Student: How does this antibody Fv sit on its target, an AP2 domain-containing protein from Xanthomonas?

Target: MSDHNISKLESACVVVVRRGGVTRTKQFSYARFGGQRAALREARAWRDSMLDALPPAKRWSGPRPRPLANKRSNQPVGVSEFVGGDGRLRYSVNWVDAEGVSRVKTFSAGDAKSASPEIVRKAERTARRFRRAYEQARKAGTEFDPTQFNDWR

Starting design: VH: EVQLVQSGAEVKKPGESLKISCKGSGYTSDPYLLGWVRQMPGKGLEWMGMIIPKFNIIRYSPSFQGQVTISADKSITTAYLQWSSLKASDTAMYYCARMPTRMTKGKGGPWGQGTLVTVSS VL: DIVMTQTPLSSPVTLGQPASISCRSSQSLDYYNGVSYLSWLQQRPGQPPRLLIYKASNRASGVPDRFSGSGAGTDFTLKISRVEAEDVGVYYCMQDYDIPYTFGGGTKVEIK

Co-folded model of the target and the binder:
Amino acid sequence: MSDHNISKLESACVVVVRRGGVTRTKQFSYARFGGQRAALREARAWRDSMLDALPPAKRWSGPRPRPLANKRSNQPVGVSEFVGGDGRLRYSVNWVDAEGVSRVKTFSAGDAKSASPEIVRKAERTARRFRRAYEQARKAGTEFDPTQFNDWR
Amino acid sequence: EVQLVQSGAEVKKPGESLKISCKGSGYTSDPYLLGWVRQMPGKGLEWMGMIIPKFNIIRYSPSFQGQVTISADKSITTAYLQWSSLKASDTAMYYCARMPTRMTKGKGGPWGQGTLVTVSS
Amino acid sequence: DIVMTQTPLSSPVTLGQPASISCRSSQSLDYYNGVSYLSWLQQRPGQPPRLLIYKASNRASGVPDRFSGSGAGTDFTLKISRVEAEDVGVYYCMQDYDIPYTFGGGTKVEIK
Repeated sequence: MSDHNISKLESACVVVVRRGGVTRTKQFSYARFGGQRAALREARAWRDSMLDALPPAKRWSGPRPRPLANKRSNQPVGVSEFVGGDGRLRYSVNWVDAEGVSRVKTFSAGDAKSASPEIVRKAERTARRFRRAYEQARKAGTEFDPTQFNDWR
Repeated sequence: EVQLVQSGAEVKKPGESLKISCKGSGYTSDPYLLGWVRQMPGKGLEWMGMIIPKFNIIRYSPSFQGQVTISADKSITTAYLQWSSLKASDTAMYYCARMPTRMTKGKGGPWGQGTLVTVSS
Repeated sequence: DIVMTQTPLSSPVTLGQPASISCRSSQSLDYYNGVSYLSWLQQRPGQPPRLLIYKASNRASGVPDRFSGSGAGTDFTLKISRVEAEDVGVYYCMQDYDIPYTFGGGTKVEIK
């Protein structure tokens, strides 16, 4: 909830707000703001202020996500496990954003041949948590924040 | 407790400029949305626009876009409403108010005491 | 802009009797979280507006429990269960769902 629309990166956090076809983005450098905690506090303040000054989010009306035709995976509906052309094992989650646009969130476990079992389990678990949080937000009619899972490692 | 104290009543002639103020007091470290509201004599309330001073985010009602300027000076926690050339039809009571926001969880308030502006020849 | 329509324009009420004020918006004020972004304000004679109700049904601090708000979507109601002399004034609904925020035309409550 408090980090909704905020991606925490190595040296900064980034706020992305989309409303009424308008996208607003701002980066909050940890160095410039005196640390991650301070930067996050400013990012939340800017996010909330921008959301108060923009049109309200569109109502979600997209179809239920369908099972992928992928017999290689025992994943729940809306979650896919695959190895990309770069050799990386990924867990992808389908979802629909507040503007009604279909999106895919991907959690990379790294090189499929050498990724640690711990990181693989964490990527899979995080993808499943992402999917469950998305479904809960849809059911409750609340805005879903995809960025709450950005700092999963 | 936050209070909003507005500048005193003004009597002006058409064509003159005017800048009225709204000073916040009390706890103000969080961002806030300050709205300006006009009430013409014997009439209802009209939302003119807003400012979030921390980020200088300003929005105008279409009816007031280009008619007034909203600004703020963060160093003294004061917001302003300004006319470059007053008209007799600008005669009204002007309120500033803290508007509902996500941080206030939809709860608005307080309102300033109002500034009466009279424009007559 | 969201148009807010208030009825009645005037509500003369016998002291101690209930009053009911209706507010209708030109579009839904419901956010998808189930919250309606509708406030009720009271303006006593010669005073600035004062918040009574926010998010359709939540009483502000210090507001007597004889005031209640209800409704969702496009239809909202403010009720005063027993009107007192101090309740004389003009009541406004205000939407804070979308900018520009807009007000109803006001309802004057008076003692007859």

Tutor: The heavy chain lies along a target helix, from E42 to A53, while the light chain meets target loops at P56–A57 and G141–E143. Numbering is sequential along each chain. All structures and binding changes here are computed, not measured. Each design is compared with the template, the best so far.

Student: What does heavy-chain I52Q with light-chain N33Q do?

Tutor: Predicted affinity falls. Glutamine 52 keeps isoleucine's contact with target S49 and adds a hydrogen bond, but light-chain 33 loses its backbone hydrogen bond to target G141. Light-chain contacts with target A53 and A57 also go, perhaps outweighing the gain.

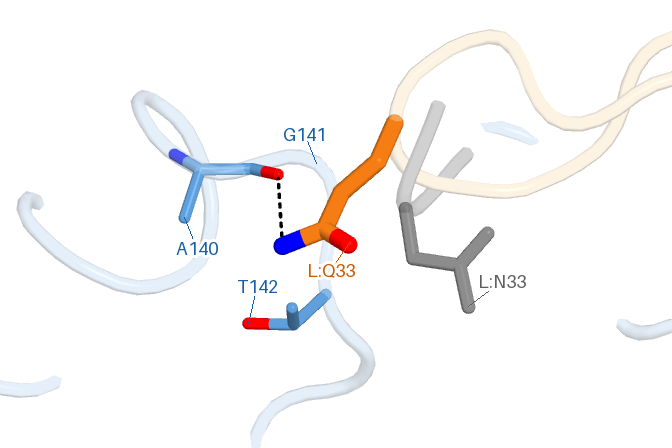
Light-chain N33Q beside target A140, G141 and T142, with the old side chain gray, the new orange and the target blue. Here and below, any dashes link polar atoms that lie close in one sampled model; the text follows the consensus of the predictions, so the two can differ.

Student: And heavy-chain I52H with light-chain Y31V?

Tutor: That is predicted to weaken binding greatly. The isoleucine rested against target S49, the tyrosine against P56 and A57. Valine may be too short to substitute, but no reliable pose emerges to check.

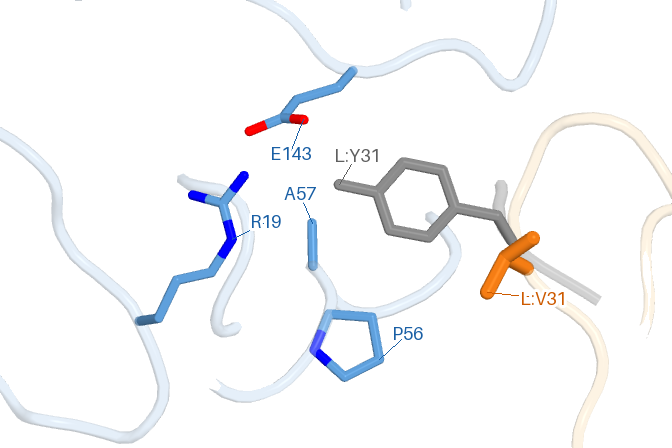
Light-chain Y31V near target P56 and A57.

Student: How about heavy-chain F55L with light-chain N33S?

Tutor: Predicted affinity falls steeply. Heavy-chain F55 covered target A45, W46 and S49, a patch leucine probably fills less well. The new placement is uncertain, though, and the serine may contribute.

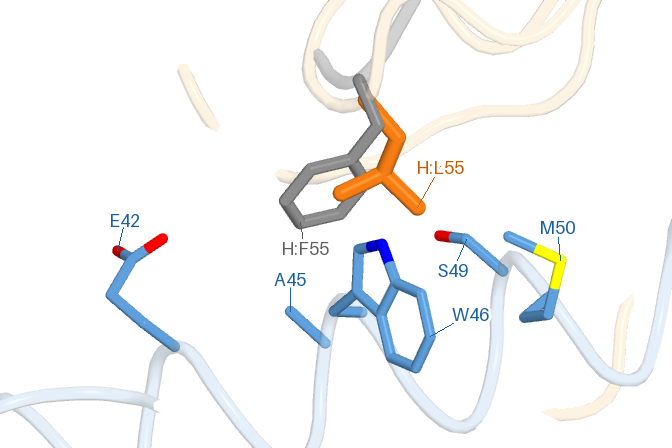
Heavy-chain F55L, overlaid on the template's pose, near target A45, W46 and S49.

Student: Light-chain Y97L/I99E?

Tutor: The pair is predicted to be very damaging. The tyrosine touched target P56 and the isoleucine A53. A charge plausibly suits that nonpolar surface poorly, but this complex cannot be modelled with confidence.

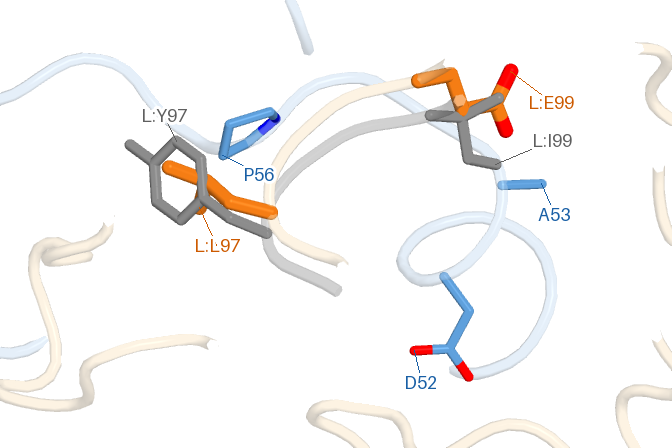
Light-chain Y97L/I99E, overlaid on the template's pose, near target D52, A53 and P56.

Student: What of heavy-chain P31L/I52H?

Tutor: Again, predicted affinity falls sharply. The originals met target A45 and S49, and their replacements have no dependable placement. Both designs containing I52H fare badly, though neither isolates it.

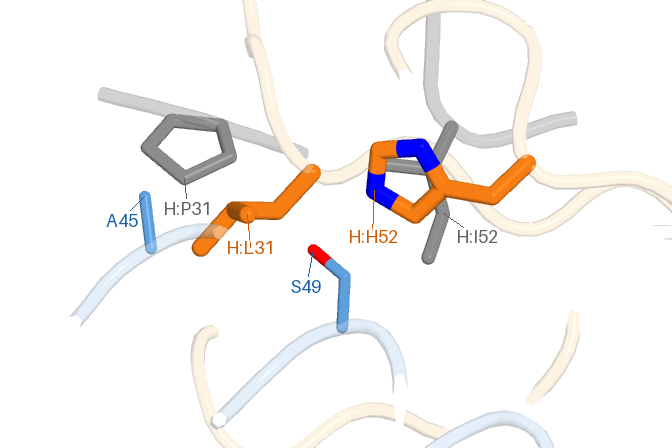
Heavy-chain P31L/I52H beside target A45 and S49.

Student: And light-chain Y32S/N33Y?

Tutor: It is predicted to be tolerated, with no real change, so the template stays. Tyrosine 32 lay against target A57 and G141–E143, hydrogen bonding to E143. Serine only grazes G141, while tyrosine 33 leans on that glycine in place of a backbone bond. The old contacts may be dispensable, or compensated.

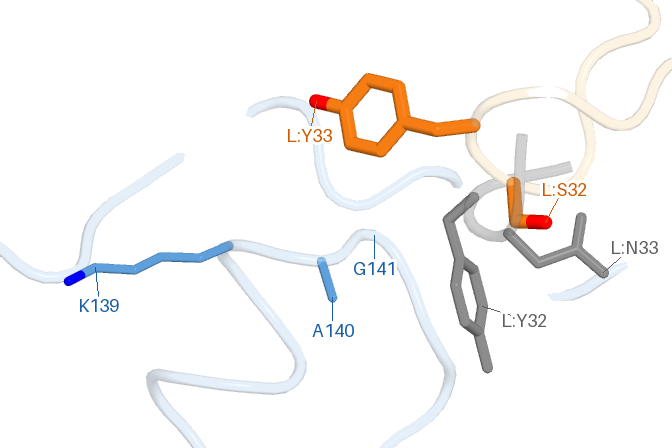
Light-chain Y32S/N33Y near target K139–G141, with the template overlaid on the new pose.

Student: What happens with heavy-chain R102F and light-chain Y32N?

Tutor: Predicted affinity rises, and this becomes the template. Heavy-chain 102 loses its salt bridge to target D52 but keeps its backbone bond there, and no longer holds a positive charge near target R19. The asparagine has no stable contact. Heavy-chain M50 now meets target A53, and heavy-chain M103 meets D48 and L51. Less repulsion or this new packing could explain the gain.

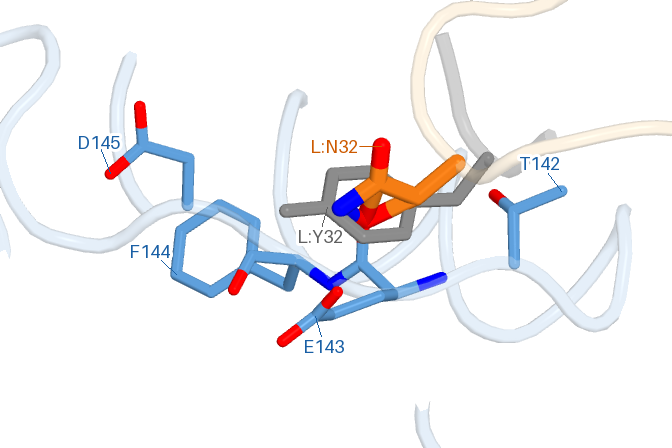
Light-chain Y32N near target T142–D145, with the previous template overlaid on the new pose.

Student: Then heavy-chain T101G with light-chain N32L?

Tutor: They are predicted to weaken binding. Glycine gives up most of threonine's contact with target D52, leucine reaches target W60 and A98, and the binder shifts. Glycine may also loosen its loop.

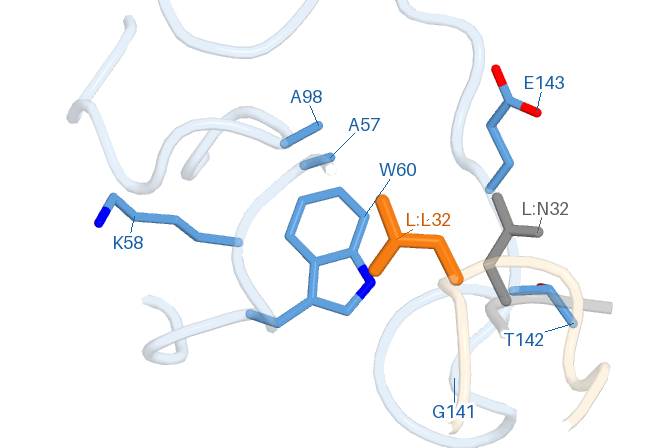
Light-chain N32L among target A57, W60 and A98.

Student: Heavy-chain F102R with light-chain V35N?

Tutor: This is predicted to be highly advantageous and becomes the template. The restored arginine keeps the backbone bond to target D52, adds hydrogen bonds to the L51 and L54 backbones, and lies against P56. Arginine suits the exposed carbonyls at a helix end. Light-chain 35 has no lasting target contact before or after, so any effect there is presumably indirect.

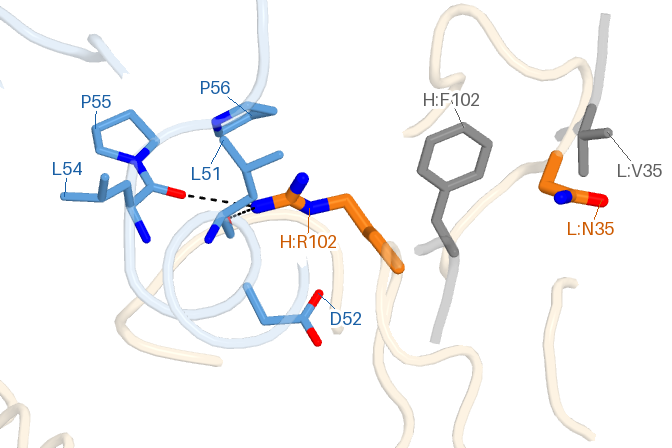
Heavy-chain F102R and light-chain V35N, with target L51, D52, L54 and P56.

Student: What about heavy-chain P31L with light-chain N33Y?

Tutor: Predicted affinity falls a long way. Leucine loses proline's contact with target A45, and tyrosine settles on target A140 where asparagine brushed G141. The binder moves, and heavy-chain R102 lets go of target L51, L54 and P56, a likely cost.

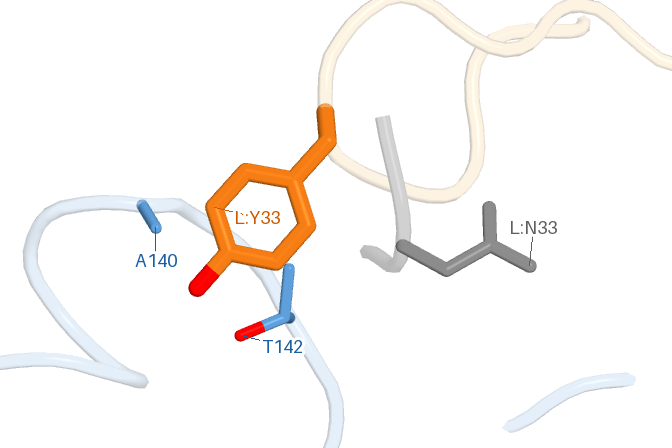
Light-chain N33Y near target A140 and T142, with the template overlaid on the new pose.

Student: And heavy-chain P31Y/M103Y?

Tutor: That is predicted to be damaging. Position 31 still touches target A45, and tyrosine 103 keeps methionine's contacts with target D48, L51 and D52 while adding hydrogen bonds to R19 and E143. The contacts don't explain the decline.

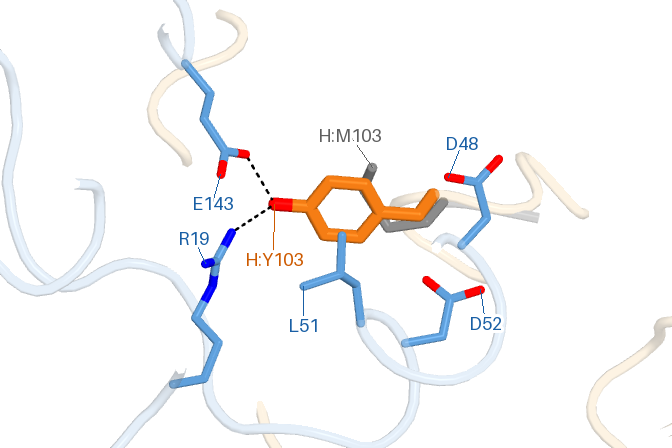
Heavy-chain M103Y among target R19, D48, L51, D52 and E143.

Student: How does heavy-chain R59L/R102K fare?

Tutor: It is predicted to weaken binding severely. Leucine cannot make arginine 59's hydrogen bond to the target A53 backbone. Lysine bonds to target D52 and A53, leaving L51 and L54, and the pose changes. Removing a positive charge near target R24 apparently cannot compensate.

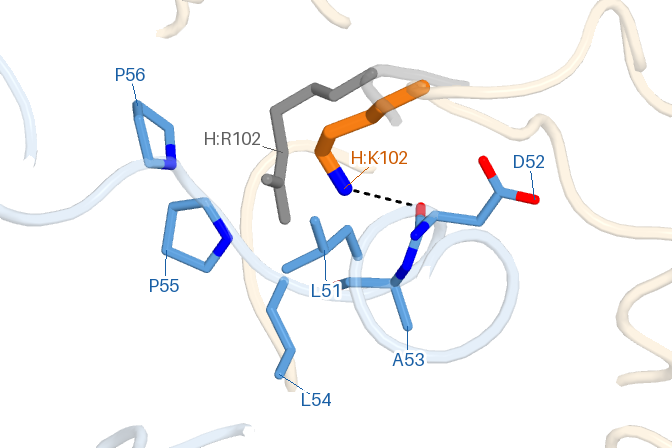
Heavy-chain R102K beside target L51–P56.

Student: Light-chain N32E/D98T?

Tutor: Predicted affinity falls. In this template, asparagine 32 rests on target G141–E143, whereas glutamate forms a salt bridge with target R19. Position 98 stays against target P56. The binder shifts and heavy-chain R102 loses target L54 and P56, which may outweigh the new bridge.

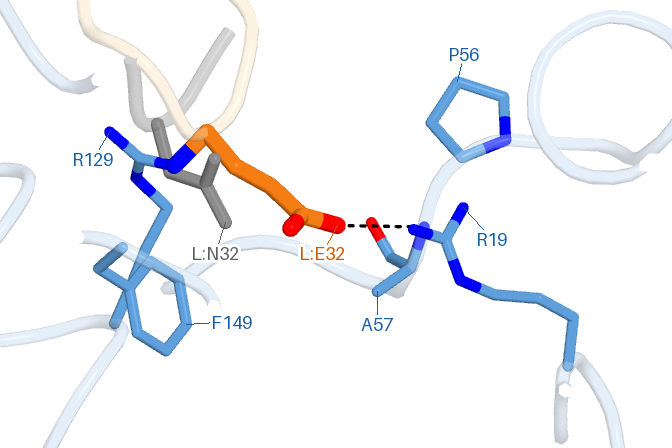
Light-chain N32E near target R19, P56 and A57, with the template overlaid on the new pose.

Student: And heavy-chain T104I with light-chain N32L?

Tutor: Predicted affinity is about level, so the template stands. Isoleucine loses threonine's side-chain hydrogen bond to target D52, but keeps the backbone one and the packing against D48 and S49. Leucine trades target G141–E143 for A57. The hydroxyl therefore seems optional.

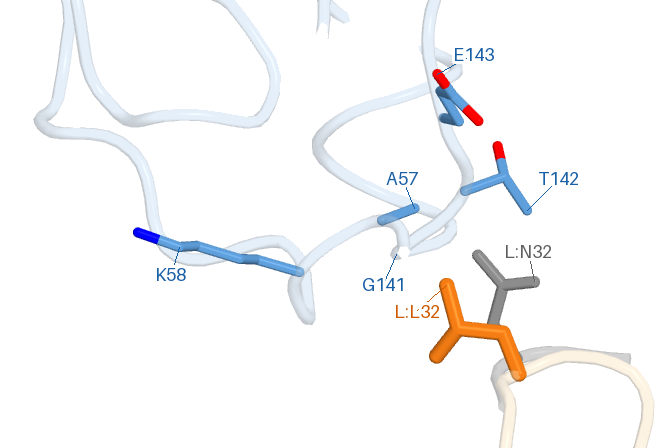
Light-chain N32L near target A57 and G141–E143.

Student: What about heavy-chain F55W with light-chain I99M?

Tutor: Together they are predicted to be very damaging. Tryptophan keeps target A45 and W46, hydrogen bonds to S49 and reaches K26 and F28, but methionine only skims target A53, where isoleucine sat. Heavy-chain I57, R59 and R102 each lose a contact, so the bigger ring may disturb the fit along the helix.

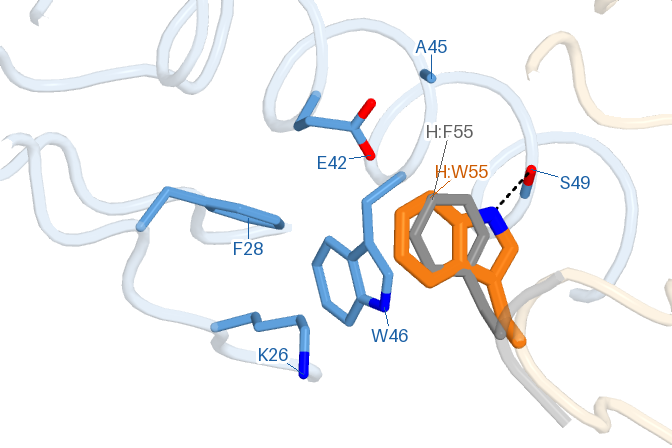
Heavy-chain F55W among target K26, F28, A45, W46 and S49.

Student: Which design ranks highest overall?

Tutor: The one carrying light-chain Y32N/V35N, with heavy-chain R102 as at the start. Together these edits are predicted to strengthen binding greatly over the starting design, with a confidently modelled interface, though neither is tested alone.

Best design: VH: EVQLVQSGAEVKKPGESLKISCKGSGYTSDPYLLGWVRQMPGKGLEWMGMIIPKFNIIRYSPSFQGQVTISADKSITTAYLQWSSLKASDTAMYYCARMPTRMTKGKGGPWGQGTLVTVSS VL: DIVMTQTPLSSPVTLGQPASISCRSSQSLDYNNGNSYLSWLQQRPGQPPRLLIYKASNRASGVPDRFSGSGAGTDFTLKISRVEAEDVGVYYCMQDYDIPYTFGGGTKVEIK

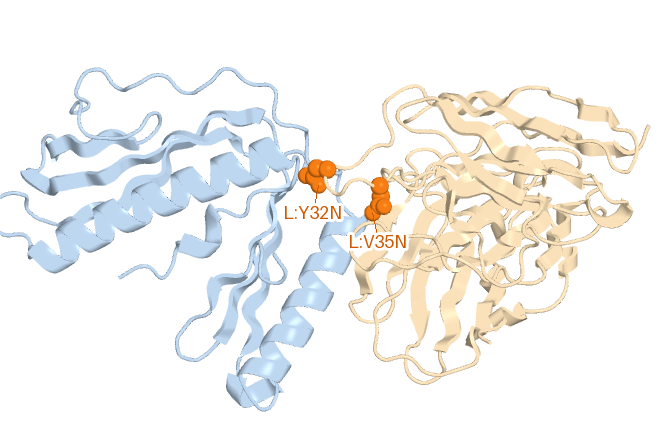
The whole complex, target pale blue and binder pale orange, with light-chain Y32N/V35N as orange spheres.

Student: So what does this target want from a binder?

Tutor: The predictions favor snug nonpolar packing along its helix from heavy-chain P31, I52, F55 and I57, with heavy-chain K54 pairing with target E42. They favor arginines at heavy-chain 59 and 102, bonding to the target backbone at the helix end, and backbone hydrogen bonds from heavy-chain 102–104 to target D52. Light-chain Y31, Y97 and I99 supply rings and a branched side chain for target A53, P56 and A57. Light-chain 32 looks more permissive, with asparagine there and at 35 in the best design.

Since edits come in pairs, the cautions are inferences: avoid resizing heavy-chain F55, putting polar groups at heavy-chain 52 or light-chain 99, or adding contacts that draw heavy-chain R102 from its place at the helix end.